Side-chain recognition between a minibinder and a histidine kinase domain

The target is the signal transduction histidine kinase subgroup 3 dimerisation and phosphoacceptor domain-containing protein of an Anaerolineae bacterium.

Target sequence: MPKDLDFAHFEAELAATFSPEQREWIARLLHDHVSGLVTNISMQVEIVTKMINRGMDIQEEVASLKENVKNATQHIVAIEKSMRPRRPEPHDEALA

Starting binder: MEEYKELREKVKEYLKKLAENPEIRKKYKKYGSDDPFDLIEKAVDSDLVDKALDRFAENFNQSPSTLEEAFDNNIDYFVQYIILYLEEEEEE

Predicted starting complex, target first:
């Protein structure tokens, strides 16, 4: 993926692919399950930054931040896997 | 803008728990407050909370509604952030 998302191109692809109702549902999904996680991590980063500026011990807060990043990553990966089409592999059919 | 009204009510509920639980109040002393109850109680009904959240929203390109929801779910981080913010503002 490019480092900077081309929002004009992305918006055009969404409009060509999804109805307005589907786009609203996708926006709500991102808001409810992704934006909140990023904001939570941002809160923890700001807290740690202020503690550093005051010369405080940050070991516990950094450990909590690493755990939250791990949990957020797992959550996002789970969403991604849930959205992907099921692969047509013989292995999958043996498990169904 | 009064975008943070619900968050202020949640903070007030949390302050009541702090007032009832001295051990919980102790965990906030490391962030620079001798009595976080007094500090946050004074700030929660003032524009200082709004200024702190607006500063955060600008620094991280967050919408007010997303920020409010994040703090609502993690009121402990909100209290930590506000204490540290207020201590920083007093030093200026």

All structures and binding effects here are computed estimates that await experimental confirmation.

The first step makes the binder substitutions Gln62Phe, Tyr77Ile and Phe78Trp. Loop residue Gln62 hydrogen-bonds to target Thr39. In helix 6, Tyr77 lies against target Asn40, Met43, Gln44 and Ile47 and hydrogen-bonds to Gln44 and Ser64, while Phe78 has no steady contact. Adding these changes should make binding tighter, and they are kept. Phe62 rests on Thr39, Ile77 retains the packing except on Ile47, and Trp78 covers Met43 and hydrogen-bonds to Asn40. An indole offers both a nonpolar face and a donor, which may suit that pair.

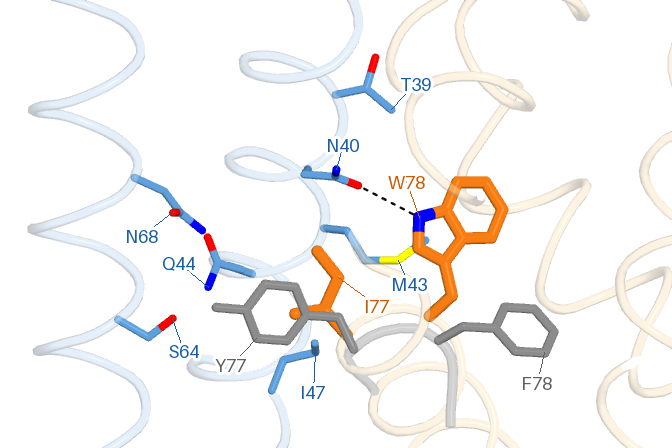
Tyr77Ile and Phe78Trp near target Asn40, Met43 and Gln44, with old side chains gray, new ones orange and target residues blue. Throughout, dashed lines are the polar contacts of just the one model drawn; the text goes by what most predictions agree on, which may be fewer bonds.

Next come Phe56Trp, Phe60Thr and Glu87Leu. In helix 4, Phe56 spans target Thr39, Ser42, Met43 and Glu46, and Phe60 rests on Ser42; Glu87 of helix 6 pairs with target Arg54. Here predicted binding falls. Trp56 misses Glu46, Thr60 hardly reaches Ser42, and Leu87 cannot form the salt bridge. Any of these losses could contribute.

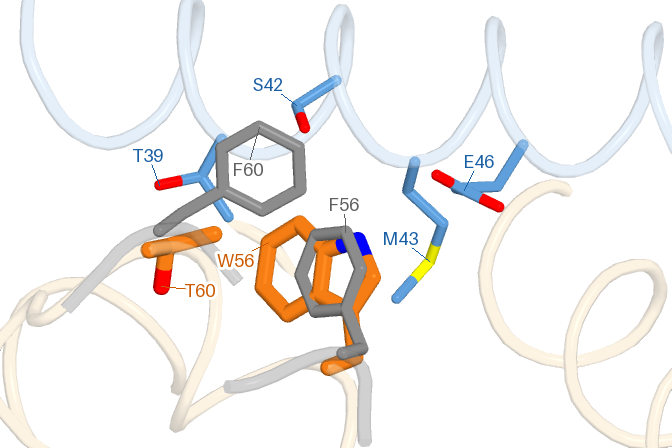
Phe56Trp and Phe60Thr beside target Thr39, Ser42, Met43 and Glu46.

Phe56Asn and Phe60His replace the same rings, while Ala70Asn alters a helix 5 residue lying against target Gly36 and Thr39, its backbone bonded to Asn40. The predicted effect is a probable impairment. His60 and Asn70 make hydrogen bonds, but Asn56 holds only target Met43 and Trp78 loses its bond to Asn40. The new polar contacts apparently fail to repay these losses.

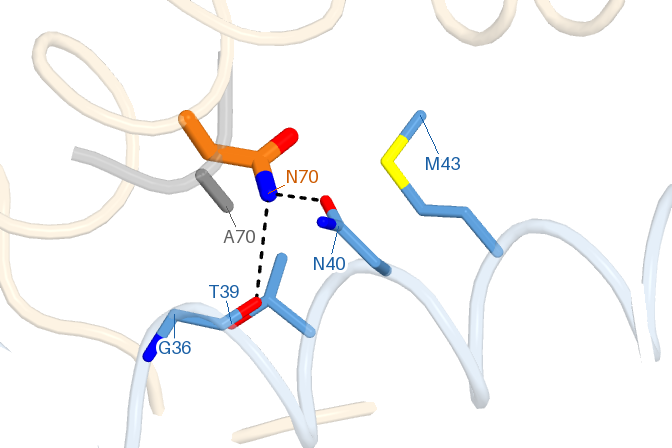
Ala70Asn near target Gly36, Thr39 and Asn40.

Phe62Leu, Ala70Val, Asn74Gly and Glu87Asp follow. Phe62 and Ala70 flank target Thr39, loop residue Asn74 grazes target Asn40 and Asn68, and Glu87 pairs with Arg54. Together these should make binding much weaker. Leu62 and Asp87 preserve their contacts, but position 70 loses its backbone bond to Asn40. Branched valine may hold the helices apart.

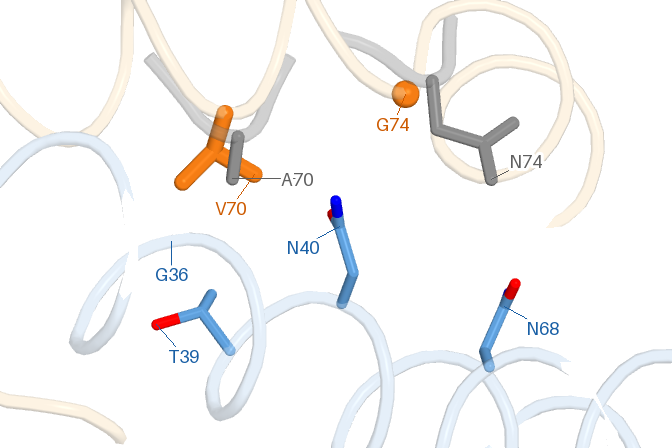
Ala70Val and Asn74Gly with target Gly36, Thr39, Asn40 and Asn68.

Phe56Gly and Phe60Met remove the rings over target Ser42, and Glu88Tyr replaces the helix 6 partner of target Lys50. Here computed binding drops. Met60 reaches target Thr39, Ser42 and Met43, but neither Gly56 nor Tyr88 makes steady contact. Methionine seemingly cannot compensate for a missing ring and salt bridge.

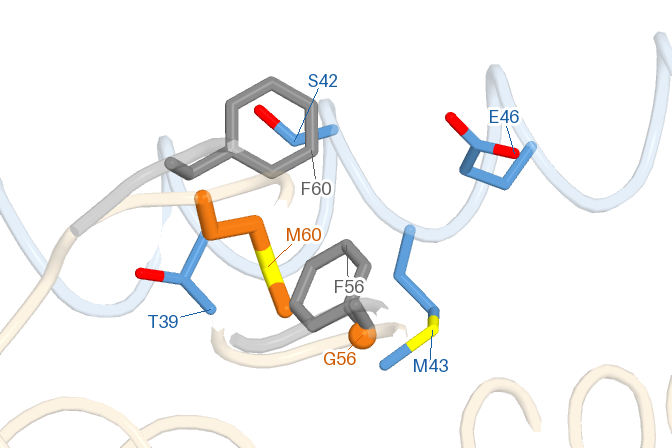
Phe56Gly and Phe60Met beside target Thr39, Ser42 and Met43.

Glu69Ser and Ala70Gly shrink neighbors in helix 5. Glu69 sits near the like-charged target Asp32, and Ala70 touches target Gly36 and Thr39. The prediction is a probable improvement, and both join the best design so far. Ser69 rests on target His31 and hydrogen-bonds to the backbone of His31 and Gly36, while Gly70 keeps the bond to Asn40. Relief of repulsion and a closer approach are both plausible causes.

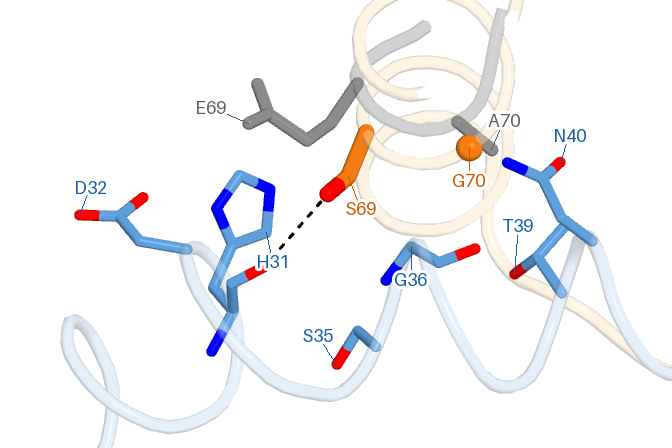
Glu69Ser and Ala70Gly facing target His31, Asp32, Gly36 and Asn40.

The next step combines Ala52Val, Thr66Ser and Gly70Ala. Ala52 in helix 4 has no steady contact, Thr66 in helix 5 touches target Ser35 and bonds through its backbone to Thr39, and Gly70 bonds to Asn40. Adding these should weaken binding greatly. Ala70 regains its packing, but the bond from position 66 and the Glu87 salt bridge disappear. The restored methyl may shift the binder, though the contacts leave the size of the drop unexplained.

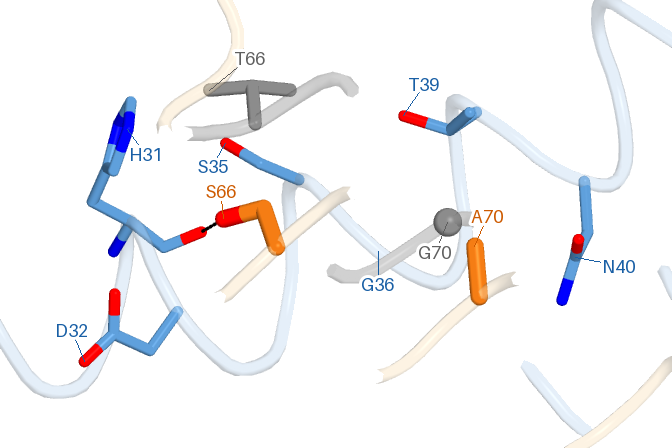
Thr66Ser and Gly70Ala near target Ser35, Gly36, Thr39 and Asn40.

Asp35Asn, Thr66Ser, Gly70Leu and Asn73Gln revisit this region. The binder's loop residue Asp35 has no steady contact, Thr66 and Gly70 bond to target Thr39 and Asn40, and Asn73 in helix 5 brushes target Leu37 and Asn40. Here predicted binding falls sharply. No reliable arrangement of the complex emerges, perhaps because leucine crowds a site that suits glycine.

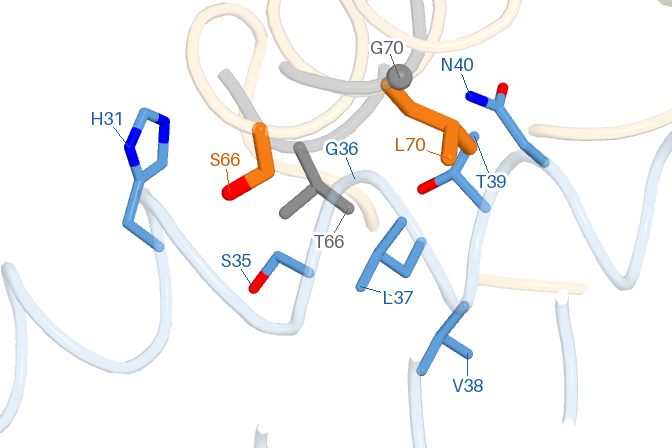
Gly70Leu and Thr66Ser, overlaid on the earlier design's pose, near target Ser35, Gly36, Thr39 and Asn40.

Phe60His, Phe62Gln and Tyr81Met alter aromatic residues. Phe60 now covers target Ser42 and Glu46, Phe62 covers Thr39 and Ser42, and Tyr81 in helix 6 spans Met43, Glu46, Ile47 and Lys50. The computed verdict is a probable impairment. His60 gains hydrogen bonds, but Gln62 scarcely meets the target and Met81 holds only Met43 and Ile47. Reduced packing is the likely cost.

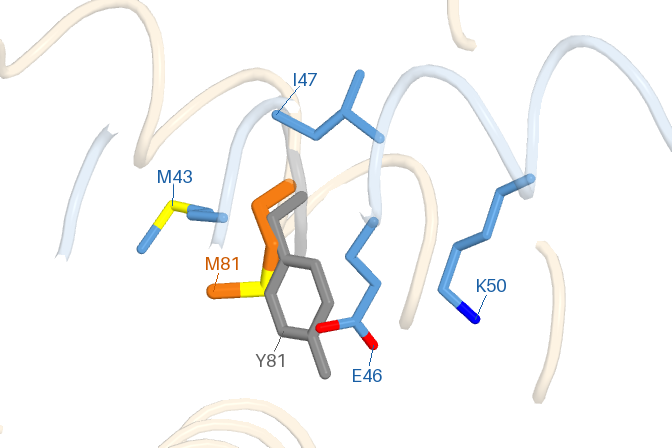
Tyr81Met against target Met43, Glu46, Ile47 and Lys50.

Phe62Met and Tyr81Leu replace two of those rings again, and Leu84Arg changes a helix 6 residue nestled against target Ile47, Lys50 and Met51. These should make binding far weaker. The complex cannot be modelled with confidence. Besides the lost rings, a positive charge on a largely nonpolar patch beside Lys50 may be to blame.

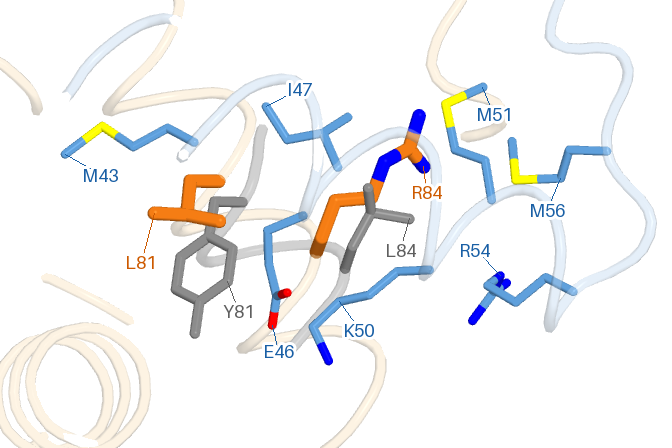
Leu84Arg and Tyr81Leu near target Ile47, Lys50 and Met51.

Lys30Arg, Gly70Thr and Tyr81Ile come next. Lys30 in helix 2 pairs with target Glu60 and Glu61, Gly70 bonds to Asn40, and Tyr81 lies along the target from Met43 to Lys50. Here expected binding drops steeply. The binder's placement becomes uncertain. Since arginine preserves the charge, suspicion falls more on positions 70 and 81.

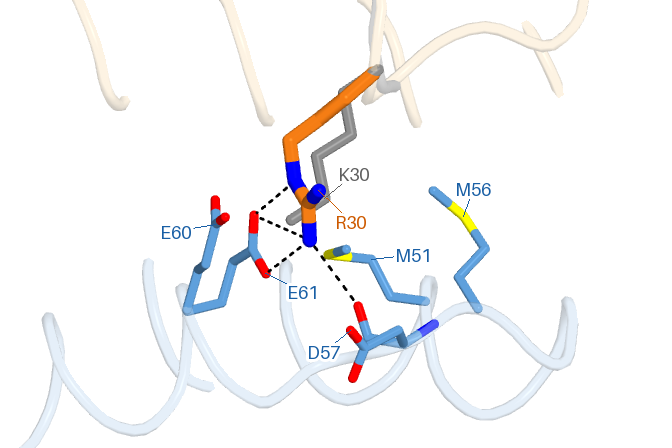
Lys30Arg near target Asp57, Glu60 and Glu61.

Another step makes Leu67Gln, Ile77Val, Leu84Tyr and Tyr85Arg. Leu67 in helix 5 and Tyr85 in helix 6 only skim target Thr39 and Lys50 respectively; Ile77 meets target Met43 and Gln44, and Leu84 meets Ile47, Lys50 and Met51. The prediction is a severe impairment. Val77 keeps its contacts, but Tyr84 retains only Lys50, suggesting that the ring fits this patch less well than leucine.

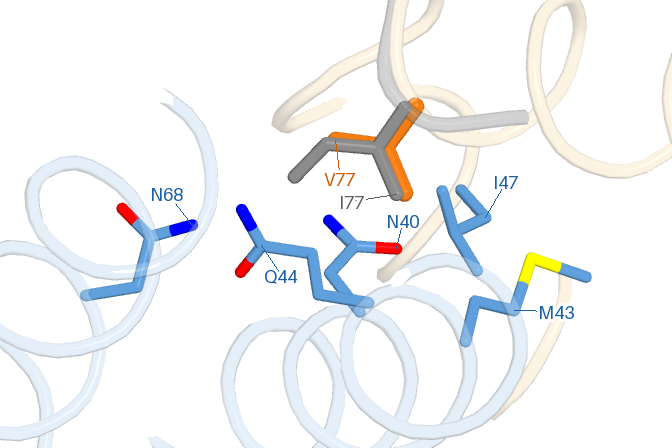
Ile77Val beside target Asn40, Met43 and Gln44.

Asn59Asp, Phe60Pro, Asn73Ser and Trp78Phe follow. The asparagines make glancing contacts, Asn59 with target Glu46 and Asn73 with Leu37 and Asn40; Phe60 covers target Ser42 and Glu46, and Trp78 bonds to Asn40. Adding these should make binding much weaker. Asp59 and Pro60 make no steady contact, and Phe78 touches Met43 without the hydrogen bond. Proline may also distort helix 4.

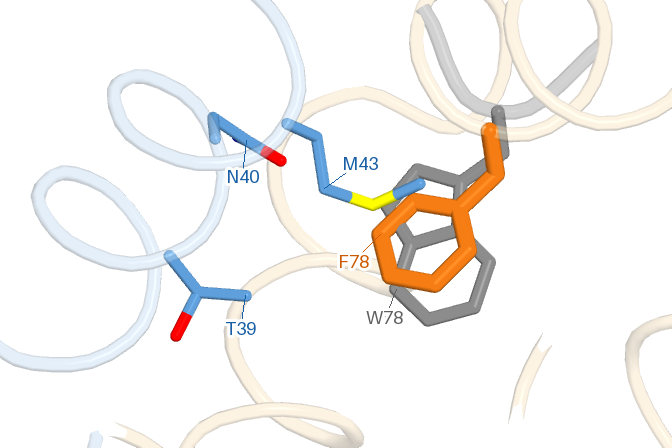
Trp78Phe near target Thr39, Asn40 and Met43.

Thr66Ser, Leu67Met, Gln80Lys and Glu92Gln are then combined. Thr66 contacts target Ser35 and Thr39, Leu67 grazes Thr39, Gln80 in helix 6 rests on target Ile47, and terminal Glu92 has no steady partner. Here predicted binding rises, and all four are carried forward. Ser66 keeps the backbone bond, and Lys80 stays on Ile47 while taking over the salt bridge to target Glu61 from Lys30. Lysine's nonpolar stem and charged tip may suit this spot, although no variant isolates it.

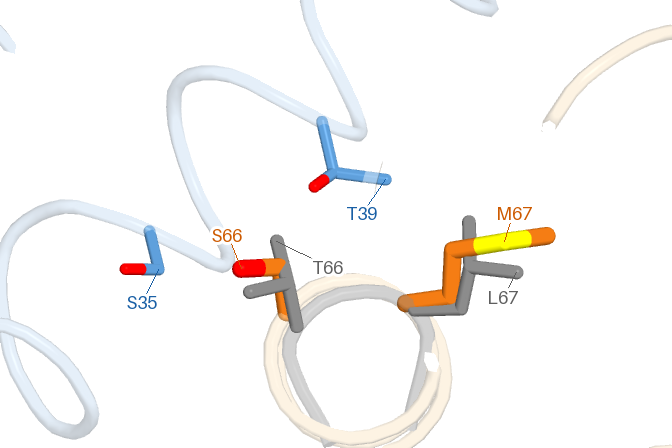
Thr66Ser and Leu67Met near target Ser35 and Thr39.

Phe60Tyr and Gly70Arg enlarge the residue covering target Ser42 and Glu46 and the one bonded to Asn40. The modelled result is a probable impairment. Tyr60 adds a hydrogen bond to Glu46, but Arg70 merely brushes target Asp32, the Asn40 bond goes, and Ser69 leaves target His31. Arginine probably displaces helix 5.

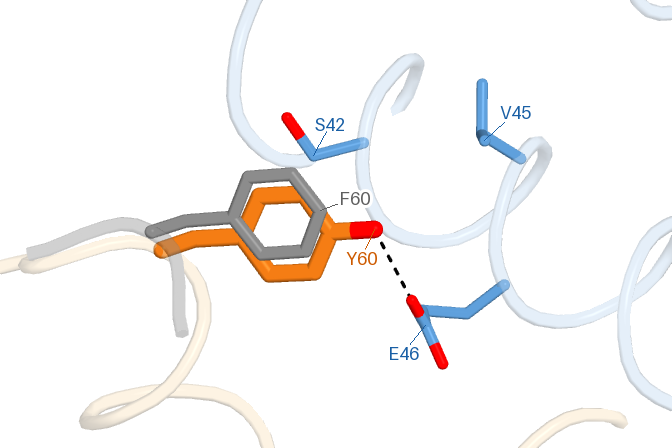
Phe60Tyr beside target Ser42, Val45 and Glu46.

Asn59Lys and Asn73Gln lengthen residues that just reach target Glu46, and Leu37 and Asn40, respectively. Adding them should leave binding about the same, so neither is kept. Lys59 forms a salt bridge with Glu46, and Gln73 meets target Gly36. Such peripheral contacts may be worth little in competition with water.

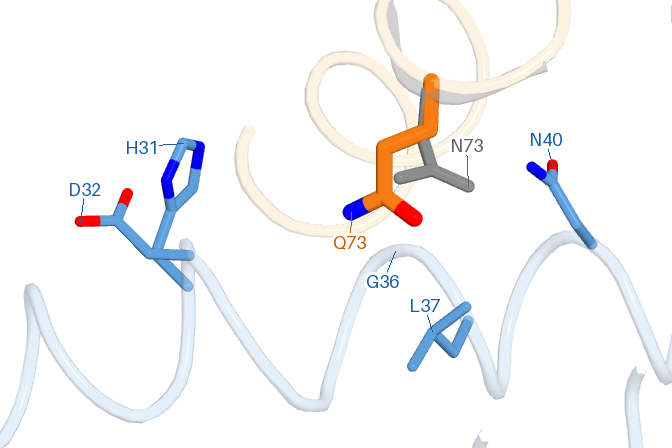
Asn73Gln near target Gly36, Leu37 and Asn40.

Phe60Lys and Glu87Arg replace the ring on target Ser42 and Glu46 and the partner of target Arg54. Here computed binding holds roughly steady, and the pair is set aside. Lys60 pairs with Glu46, while Arg87 still touches Arg54 despite their like charges. Gains and losses may cancel, but neither original residue appears indispensable.

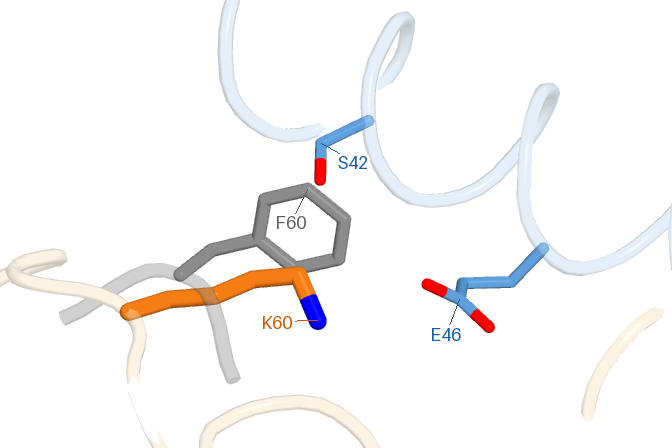
Phe60Lys beside target Ser42 and Glu46.

Glu20Lys and Lys29Gly change residues in helices 1 and 2 without steady target contacts, and Asn59Lys again alters a marginal neighbor of target Glu46. The prediction is a probable wash, leaving the best design so far unchanged. Lys59 pairs with Glu46 while Ser69 loses target His31. Once more this salt bridge brings no evident net gain.

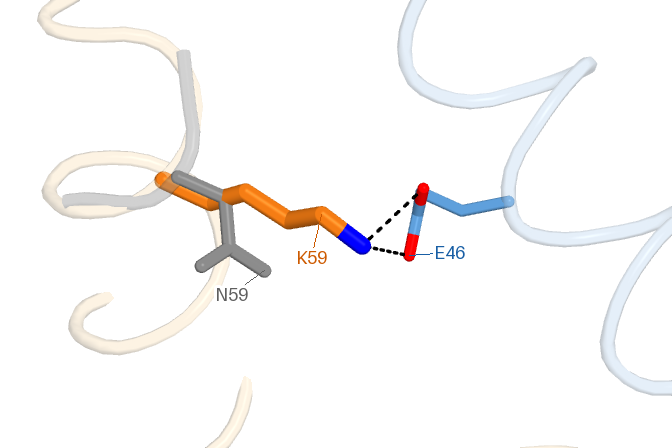
Asn59Lys beside target Glu46.

The best design overall carries Gln62Phe, Thr66Ser, Leu67Met, Glu69Ser, Ala70Gly, Tyr77Ile, Phe78Trp, Gln80Lys and Glu92Gln. Its interface is modelled with confidence, and it is predicted to bind far better than the starting binder.

Final binder: MEEYKELREKVKEYLKKLAENPEIRKKYKKYGSDDPFDLIEKAVDSDLVDKALDRFAENFNFSPSSMESGFDNNIDIWVKYIILYLEEEEEQ

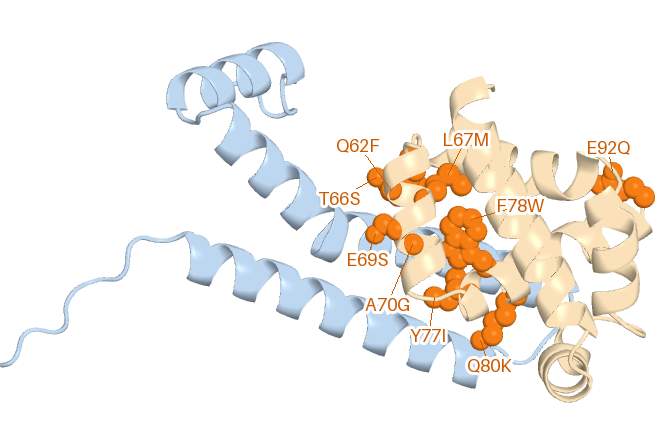
The whole final complex, with the target pale blue, the binder pale orange and side chains that differ from the start as orange spheres.

Although substitutions were always tried in groups, the predictions favor a consistent pattern. The target's stretch from Thr39 to Met51 takes broad nonpolar cover from binder Phe56, Phe62, Ile77, Tyr81 and Leu84, with Trp78 also donating a hydrogen bond to target Asn40. Position 60 is more tolerant, accepting phenylalanine or, in one combination, lysine. Opposite target His31 to Asn40, small residues are favored: serine at binder position 69 and glycine at 70. At the rim, binder Lys30 and Lys80 complement target Glu60 and Glu61, and binder Glu87, Glu88 and Glu91 complement target Lys50 and Arg54, though extra salt bridges to Glu46 show no clear benefit. The predictions argue against any side chain at position 70, an acid beside target Asp32, proline in helix 4, a bulky or charged residue at 84, and giving up the phenylalanines at 56 and 62 or the tyrosine at 81.